# Fitting a helical minibinder to a Rathayibacter HTH protein

This site poses a problem of mixed chemistry. Its helices and loops present leucine, phenylalanine and proline close to charged side chains, so a binder has to cover an oily surface while accommodating polar groups that would otherwise sit in water. The target is an HTH iclR-type domain-containing protein from Rathayibacter, possibly a single domain of it, and the binder has 66 residues.

Target sequence: MRVPKFAAPSQDRDWDDDAEAARQAFAVPARLAVLLMLRDAGEPILRTQIMESTGLNADTVHRTLTFLEGLGIVEANLPRAMWPGRSVMWRVNHDRYQAVLDAFMRRIT

Starting binder: MSEKEKKKEKEVLKEIEKAEKGYEDPEMAVLYSAAVVVLHIKNGEVSEESVKRLLKVVLDFYEENQ

Computed backbone of the complex, before any changes:
Amino acid sequence: MRVPKFAAPSQDRDWDDDAEAARQAFAVPARLAVLLMLRDAGEPILRTQIMESTGLNADTVHRTLTFLEGLGIVEANLPRAMWPGRSVMWRVNHDRYQAVLDAFMRRIT
Amino acid sequence: MSEKEKKKEKEVLKEIEKAEKGYEDPEMAVLYSAAVVVLHIKNGEVSEESVKRLLKVVLDFYEENQ
């Protein structure tokens, strides 16, 4: 009997890339803090605002945003080539966030 | 369940309880705790039966704080 059963993610019929992305985003405190702060901000915000709101240093925020961007969950408002000399703002891709959250919650309930 | 598995399950449970007390936002505590449980089974550190018990704790906390 498999329902509802939790198994190793790669071995269960319903564990997919979206659920794995959510697990990676939620299991590291800095990632979760930045993600939920951005989700709740409701508007794009600057890295310095993220630092102020979370208390995280610049290097940690940079690595965290880069990781979450790689999962497609957060987005910069400018292509990387345009970052020098400009104010880069960050936001959650809400459709993507909801998709990974739904996939994750489906697997744990 | 072996004594080693019992000890690991208790260690994970303490990590979950710490998150429940440490995060002011219950949603953060629940998401973090569930992800931690998934990480431990993915790493082979807890059994599927341990995961069921641990996730029940997490989900009960979620329901109590809705």

All structures and binding effects described here come from modelling, and none is an experimental measurement. Each design makes changes to the incumbent, the best binder so far, and is compared with it. Changes carry forward only when that design becomes the incumbent.

## Helix 2 and the target's helical face

Which direction does binding move with p.Leu31Phe?

Prediction: Downward. Binder Leu31 rests against target Phe26 and Leu32. The phenylalanine design cannot be placed reliably on the target, so a poor fit for the larger ring is only a guess.

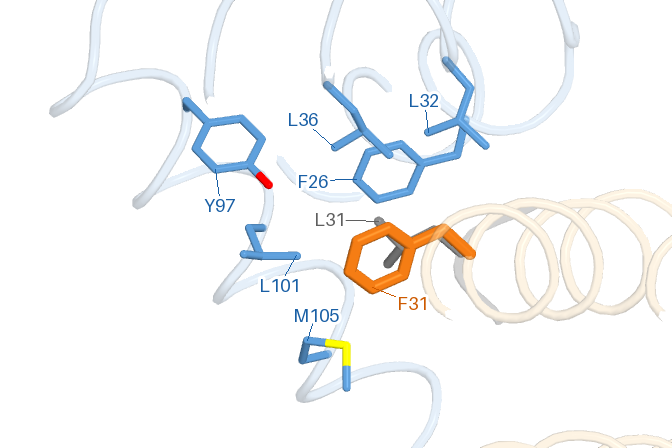
The change p.Leu31Phe near target Phe26, Leu32 and Leu36, with the old side chain gray, the new one orange and target residues blue. Dashes in these pictures mark polar contacts in a single prediction; some don't hold up in repeat predictions, and the text doesn't count them.

Would the p.Glu27Asp design bind the target better or worse than the incumbent?

Prediction: Worse than the incumbent. Binder Glu27 forms a salt bridge with target Arg39. Aspartate keeps the charge on a shorter side chain, so reach may matter, but the modelled complex is too uncertain to show this.

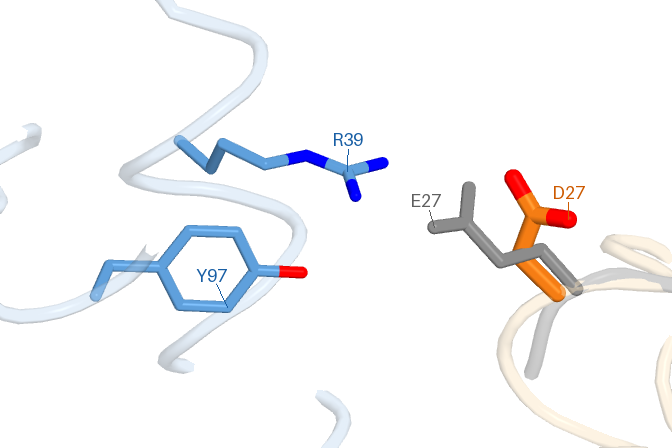
The p.Glu27Asp design laid onto the earlier design's pose, beside target Arg39 and Tyr97.

Weaker or stronger: the binder with p.Leu39Thr?

Prediction: Much stronger. Binder Leu39 simply leans on target Arg23, whereas threonine forms a hydrogen bond with it. A compact polar side chain seems to suit this charged neighbour. This design becomes the incumbent, carrying Thr39 forward.

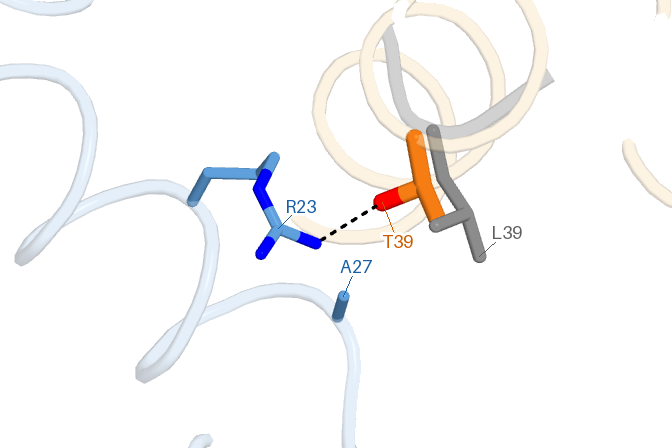
The change p.Leu39Thr beside target Arg23 and Ala27.

Is the design with p.Leu31Ile and p.Ile41Met better, worse, or the same as the incumbent for binding?

Prediction: Worse. Like leucine, binder Ile31 meets target Phe26 and Leu32, but Met41 loses the hold that Ile41 has on target Phe6 and Pro9. The binder also shifts, separating its Met28 from target Leu32 and Ala33, and its Ala35 from target Arg23. Either change could be responsible.

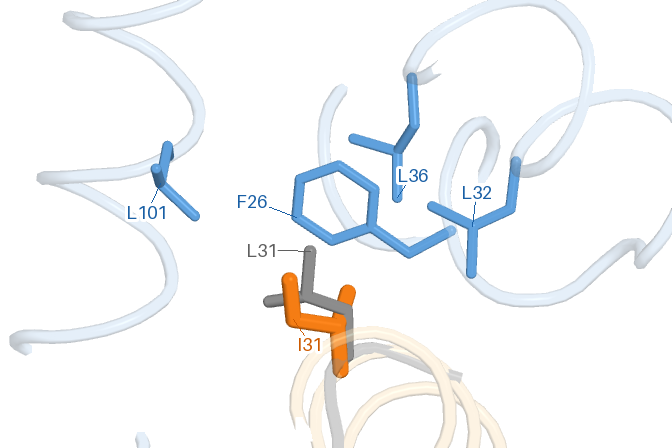
The change p.Leu31Ile among target Phe26, Leu32, Leu36 and Leu101.

Is binding to the target worse or better with p.Leu31Tyr and p.Thr39Ala?

Prediction: Far worse. Binder Tyr31 keeps leucine's partners and also reaches target Leu36 and Leu101, while binder Met28 loses touch with that same Leu36. Binder Ala39 only grazes target Arg23 and has no hydroxyl for the hydrogen bond. The lost bond, crowding by the ring, or both may outweigh the added packing.

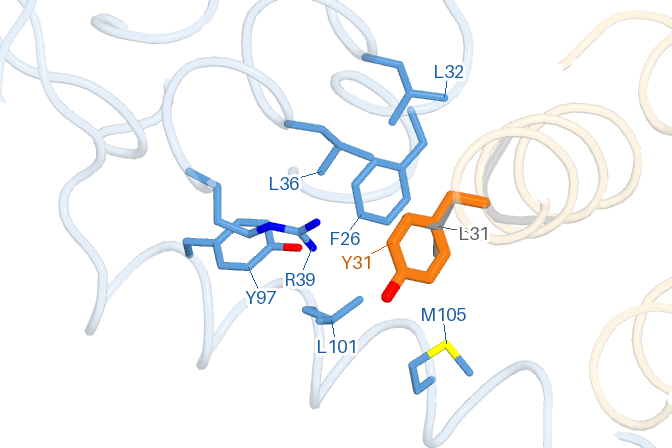
The change p.Leu31Tyr with target residues including Phe26, Leu32, Leu36 and Leu101.

## Helices 2 and 3 across the site

Which direction does binding move with p.Met28Ala and p.Ile41Tyr?

Prediction: Upward. Binder Met28 lies against target Leu32, Ala33 and Leu36, while alanine merely brushes the leucines. Binder Tyr41 retains isoleucine's contact with target Pro9 but not Phe6. These sparser contacts do not explain the gain, and neither change can be credited alone. Both join Thr39 in the new incumbent.

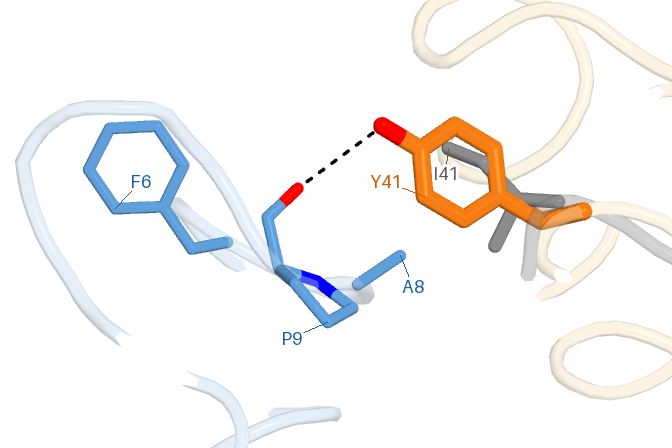
The change p.Ile41Tyr beside target Phe6, Ala8 and Pro9.

Would the p.Leu55Tyr design bind better or worse than the incumbent?

Prediction: Worse than the incumbent. On binder helix 3, Leu55 touches target Ile108, and tyrosine touches both Ile108 and Phe6. The contacts leave the decline unexplained, though a bulky ring with a polar tip may be awkward among these nonpolar neighbours.

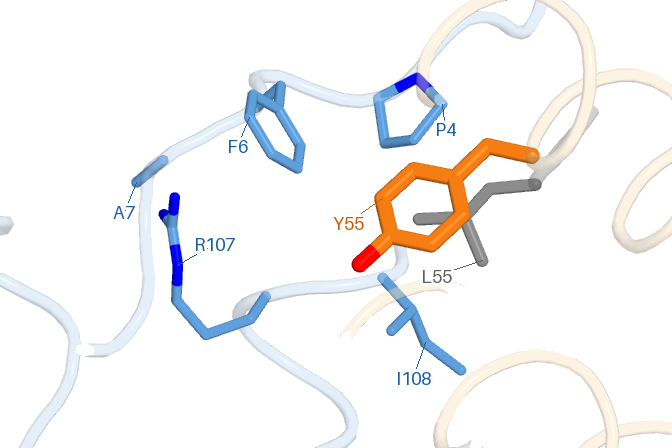
The change p.Leu55Tyr with target residues including Phe6 and Ile108.

Weaker or stronger: the binder with p.Glu27Asp and p.Asp60Val?

Prediction: Weaker. Binder Asp27 preserves the salt bridge to target Arg39, but binder Asp25 now lies near target Asp40, a potentially repulsive pairing. Position 60, on binder helix 3, has no lasting target contact before or after. Since p.Glu27Asp also fares worse alone, the shorter acid is the likelier cause.

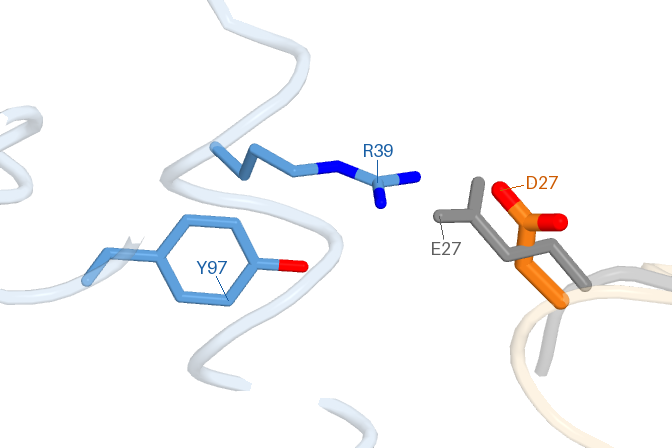
The change p.Glu27Asp beside target Arg39 and Tyr97.

Is the design with p.Ala35Ser and p.Tyr41Ile better, worse, or the same as the incumbent?

Prediction: Worse. Binder Ser35 keeps alanine's packing against target Arg23, Phe26 and Ala27, adding hydrogen bonds to the backbone of the latter two. Binder position 41 trades target Pro9 for Phe6, and binder Val38 gains target Phe104. Stripping water from the serine hydroxyl may cost more than its bonds repay, although removing the tyrosine could also be responsible.

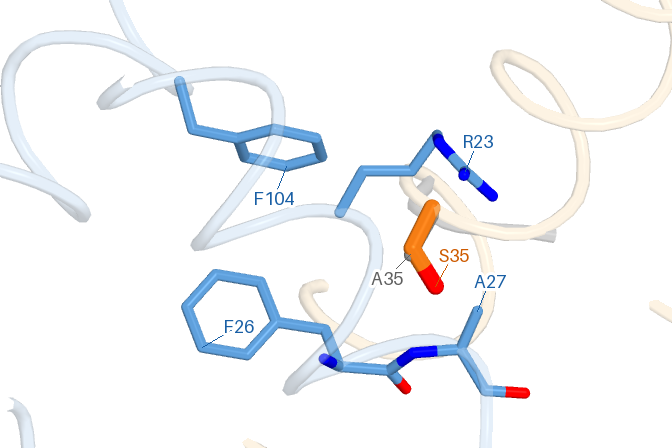
The change p.Ala35Ser among target Arg23, Phe26, Ala27 and Phe104.

## Charged side chains and their neighbours

Is binding worse or better with p.Glu27Ala and p.Thr39Asp?

Prediction: Far worse. Binder Ala27 gives up the salt bridge to target Arg39, and binder Leu31 loses contact with target Leu32. Binder Asp39 replaces threonine's hydrogen bond to target Arg23 with a salt bridge. That new pairing may fail to cover the losses or may itself be unfavorable.

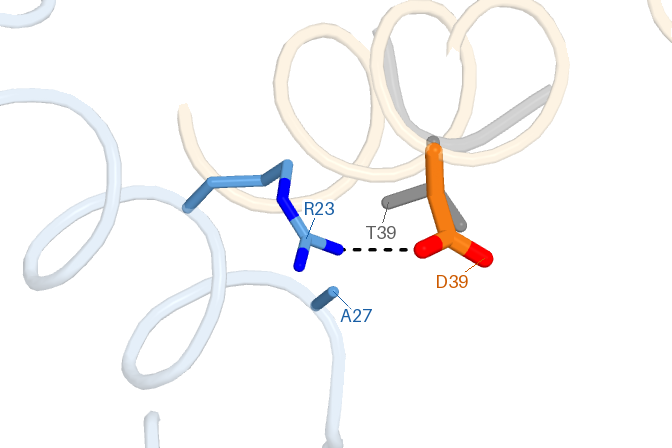
The change p.Thr39Asp beside target Arg23 and Ala27.

Which direction does binding move with p.Thr39Glu and p.Tyr41Ile?

Prediction: Sharply downward. Binder Glu39 forms a salt bridge with target Arg23 in place of the hydrogen bond, while binder Lys42 stops resting on that arginine. Binder Ile41 touches target Pro9, as tyrosine does. The longer acid may disturb packing around the arginine, but the effects of the two changes cannot be separated.

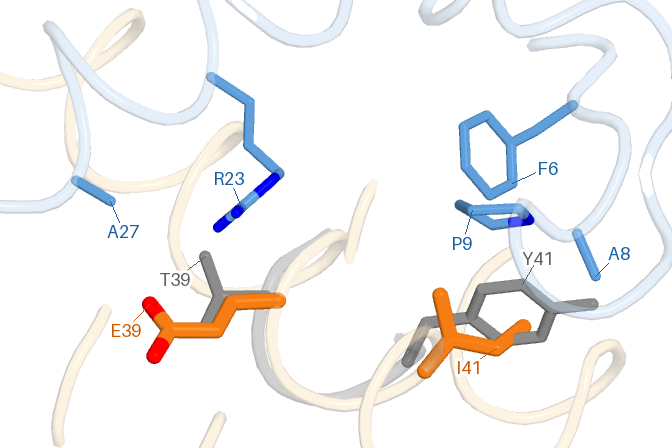
The changes p.Tyr41Ile and p.Thr39Glu with target Phe6, Ala8, Pro9, Arg23 and Ala27.

Would the design with p.Ser33Ala and p.Lys52Glu bind better or worse than the incumbent?

Prediction: Neither; about the same. Binder positions 33, on helix 2, and 52, on helix 3, make no persistent target contact in either form, which may be why even a charge reversal is tolerated. Binder Leu59 parts from target Pro4 without evident cost. The incumbent stays.

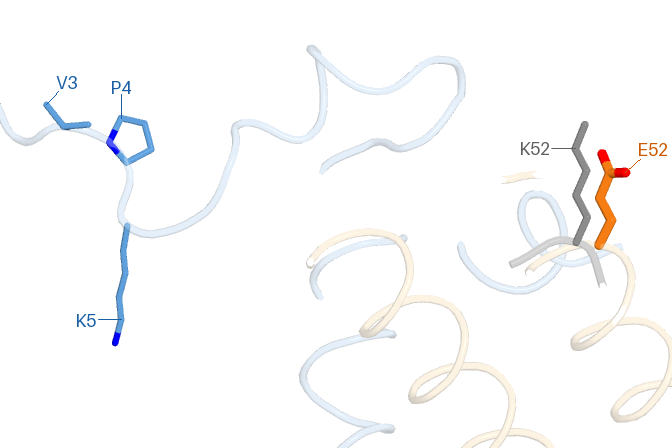
The change p.Lys52Glu with target Val3, Pro4 and Lys5.

Weaker or stronger: the binder with p.Thr39Trp?

Prediction: Much weaker. Tryptophan lies against target Arg23 without threonine's hydrogen bond. Binder Lys42 also loses both its packing on that arginine and its salt bridge to target Glu20. This lone change suggests that bulk at binder position 39 disrupts the neighbouring polar contacts too.

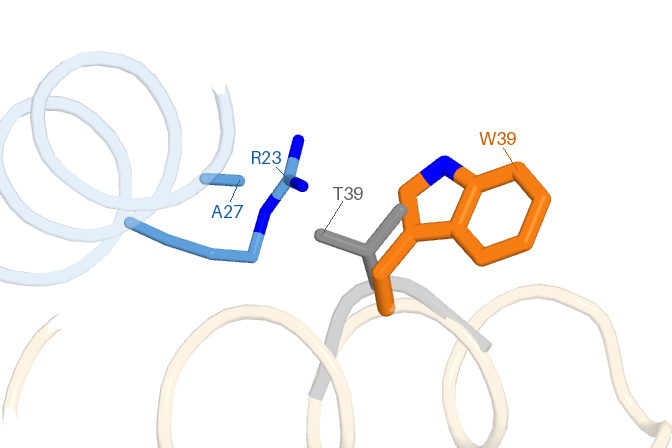
The change p.Thr39Trp beside target Arg23 and Ala27.

Is the p.Glu48Val design better, worse, or the same as the incumbent for binding?

Prediction: About the same. On binder helix 3, glutamate and valine alike only skim target Phe6, probably too lightly for their different chemistry to matter. The change is not kept.

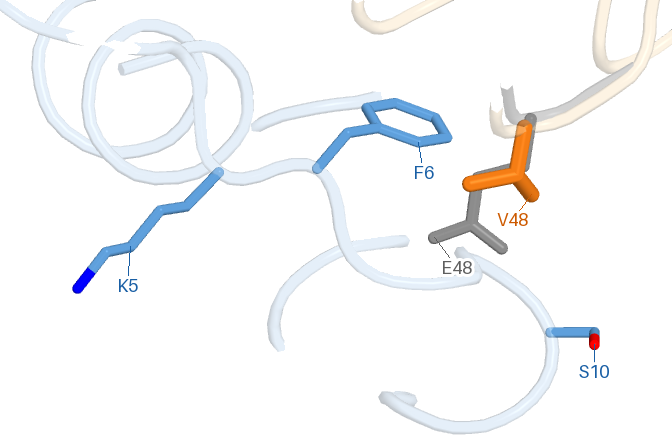
The change p.Glu48Val with target Lys5, Phe6 and Ser10.

## The centre and flanks of the interface

Is binding worse or better with p.Ala35Tyr and p.Thr39His?

Prediction: Far worse. In the incumbent, Ala35 nestles against target Arg23, Phe26 and Ala27, and binder Thr39 bonds to the arginine. Rings a helical turn apart could overcrowd this patch, but the model yields no dependable arrangement in which to check that idea.

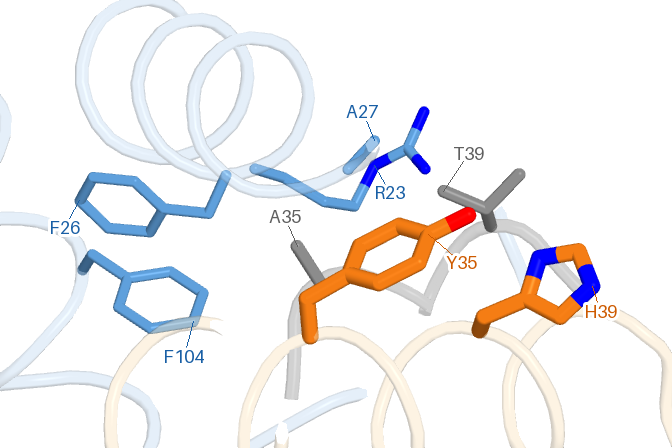
The changes p.Ala35Tyr and p.Thr39His with target Arg23, Phe26, Ala27 and Phe104.

Which direction does binding move with p.Tyr23Trp and p.Tyr62Arg?

Prediction: Upward. In a binder loop, Tyr23 scarcely reaches target Pro29 and Leu32, whereas tryptophan settles against both and against Ala33. On binder helix 3, Arg62 meets target Met105, where tyrosine has no stable contact. Binder Ala35 gains target Phe104, while binder Tyr41 and Leu59 lose target Pro9 and Pro4, respectively. Fuller packing at the flanks plausibly helps, though neither change is tested alone. Both are kept.

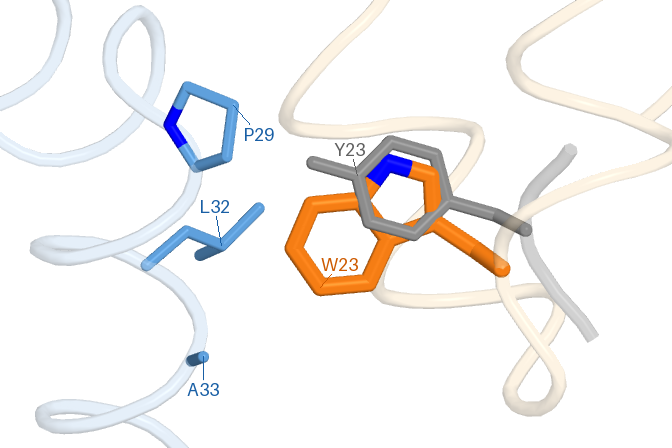
The change p.Tyr23Trp beside target Pro29, Leu32 and Ala33.

## The whole interface

The best design overall combines p.Tyr23Trp, p.Met28Ala, p.Leu39Thr, p.Ile41Tyr and p.Tyr62Arg, and is predicted to bind far better than the starting binder.

Final binder: MSEKEKKKEKEVLKEIEKAEKGWEDPEAAVLYSAAVVVTHYKNGEVSEESVKRLLKVVLDFREENQ

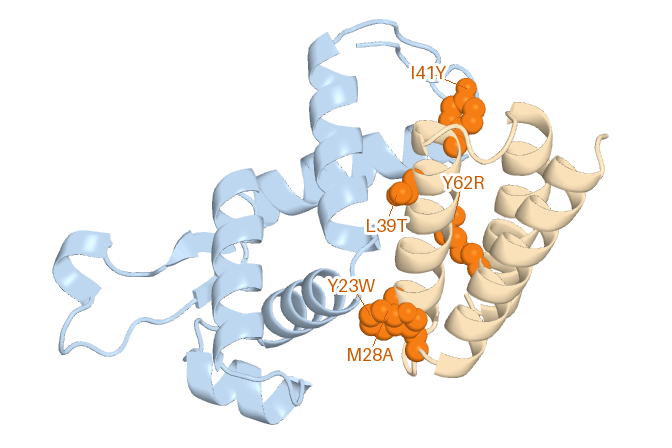
The whole final complex, with the target pale blue, the binder pale orange and side chains that differ from the start as orange spheres.

The predictions favor a closely fitted nonpolar centre on binder helix 2. Leu31 covers target Phe26 and Leu32, and the binder's small Ala35 fits against target Arg23, Phe26, Ala27 and Phe104. Binder Tyr32, Ala34 and Val38 add packing, though no alternatives are tested. On helix 3, leucine is preferred to tyrosine at position 55, facing target Phe6 and Ile108.

Around that centre, the predictions favor polar side chains of particular lengths. The clearest case is binder Thr39, hydrogen-bonded to target Arg23. Binder Glu27 pairs with target Arg39, and binder Lys42 with target Glu20. Binder Ala28 with Tyr41, and Trp23 with Arg62, are supported only as pairs.

The same predictions argue against shortening the binder's Glu27, putting phenylalanine at 31, or putting a large hydrophobic residue at 39. Other replacements at 31 and 39, and anything tried that is larger than alanine at 35, also look unfavorable, though each comes with a second change. An added hydrogen bond or salt bridge is no guarantee of better predicted binding here, so judge each by what happens to the contacts around it.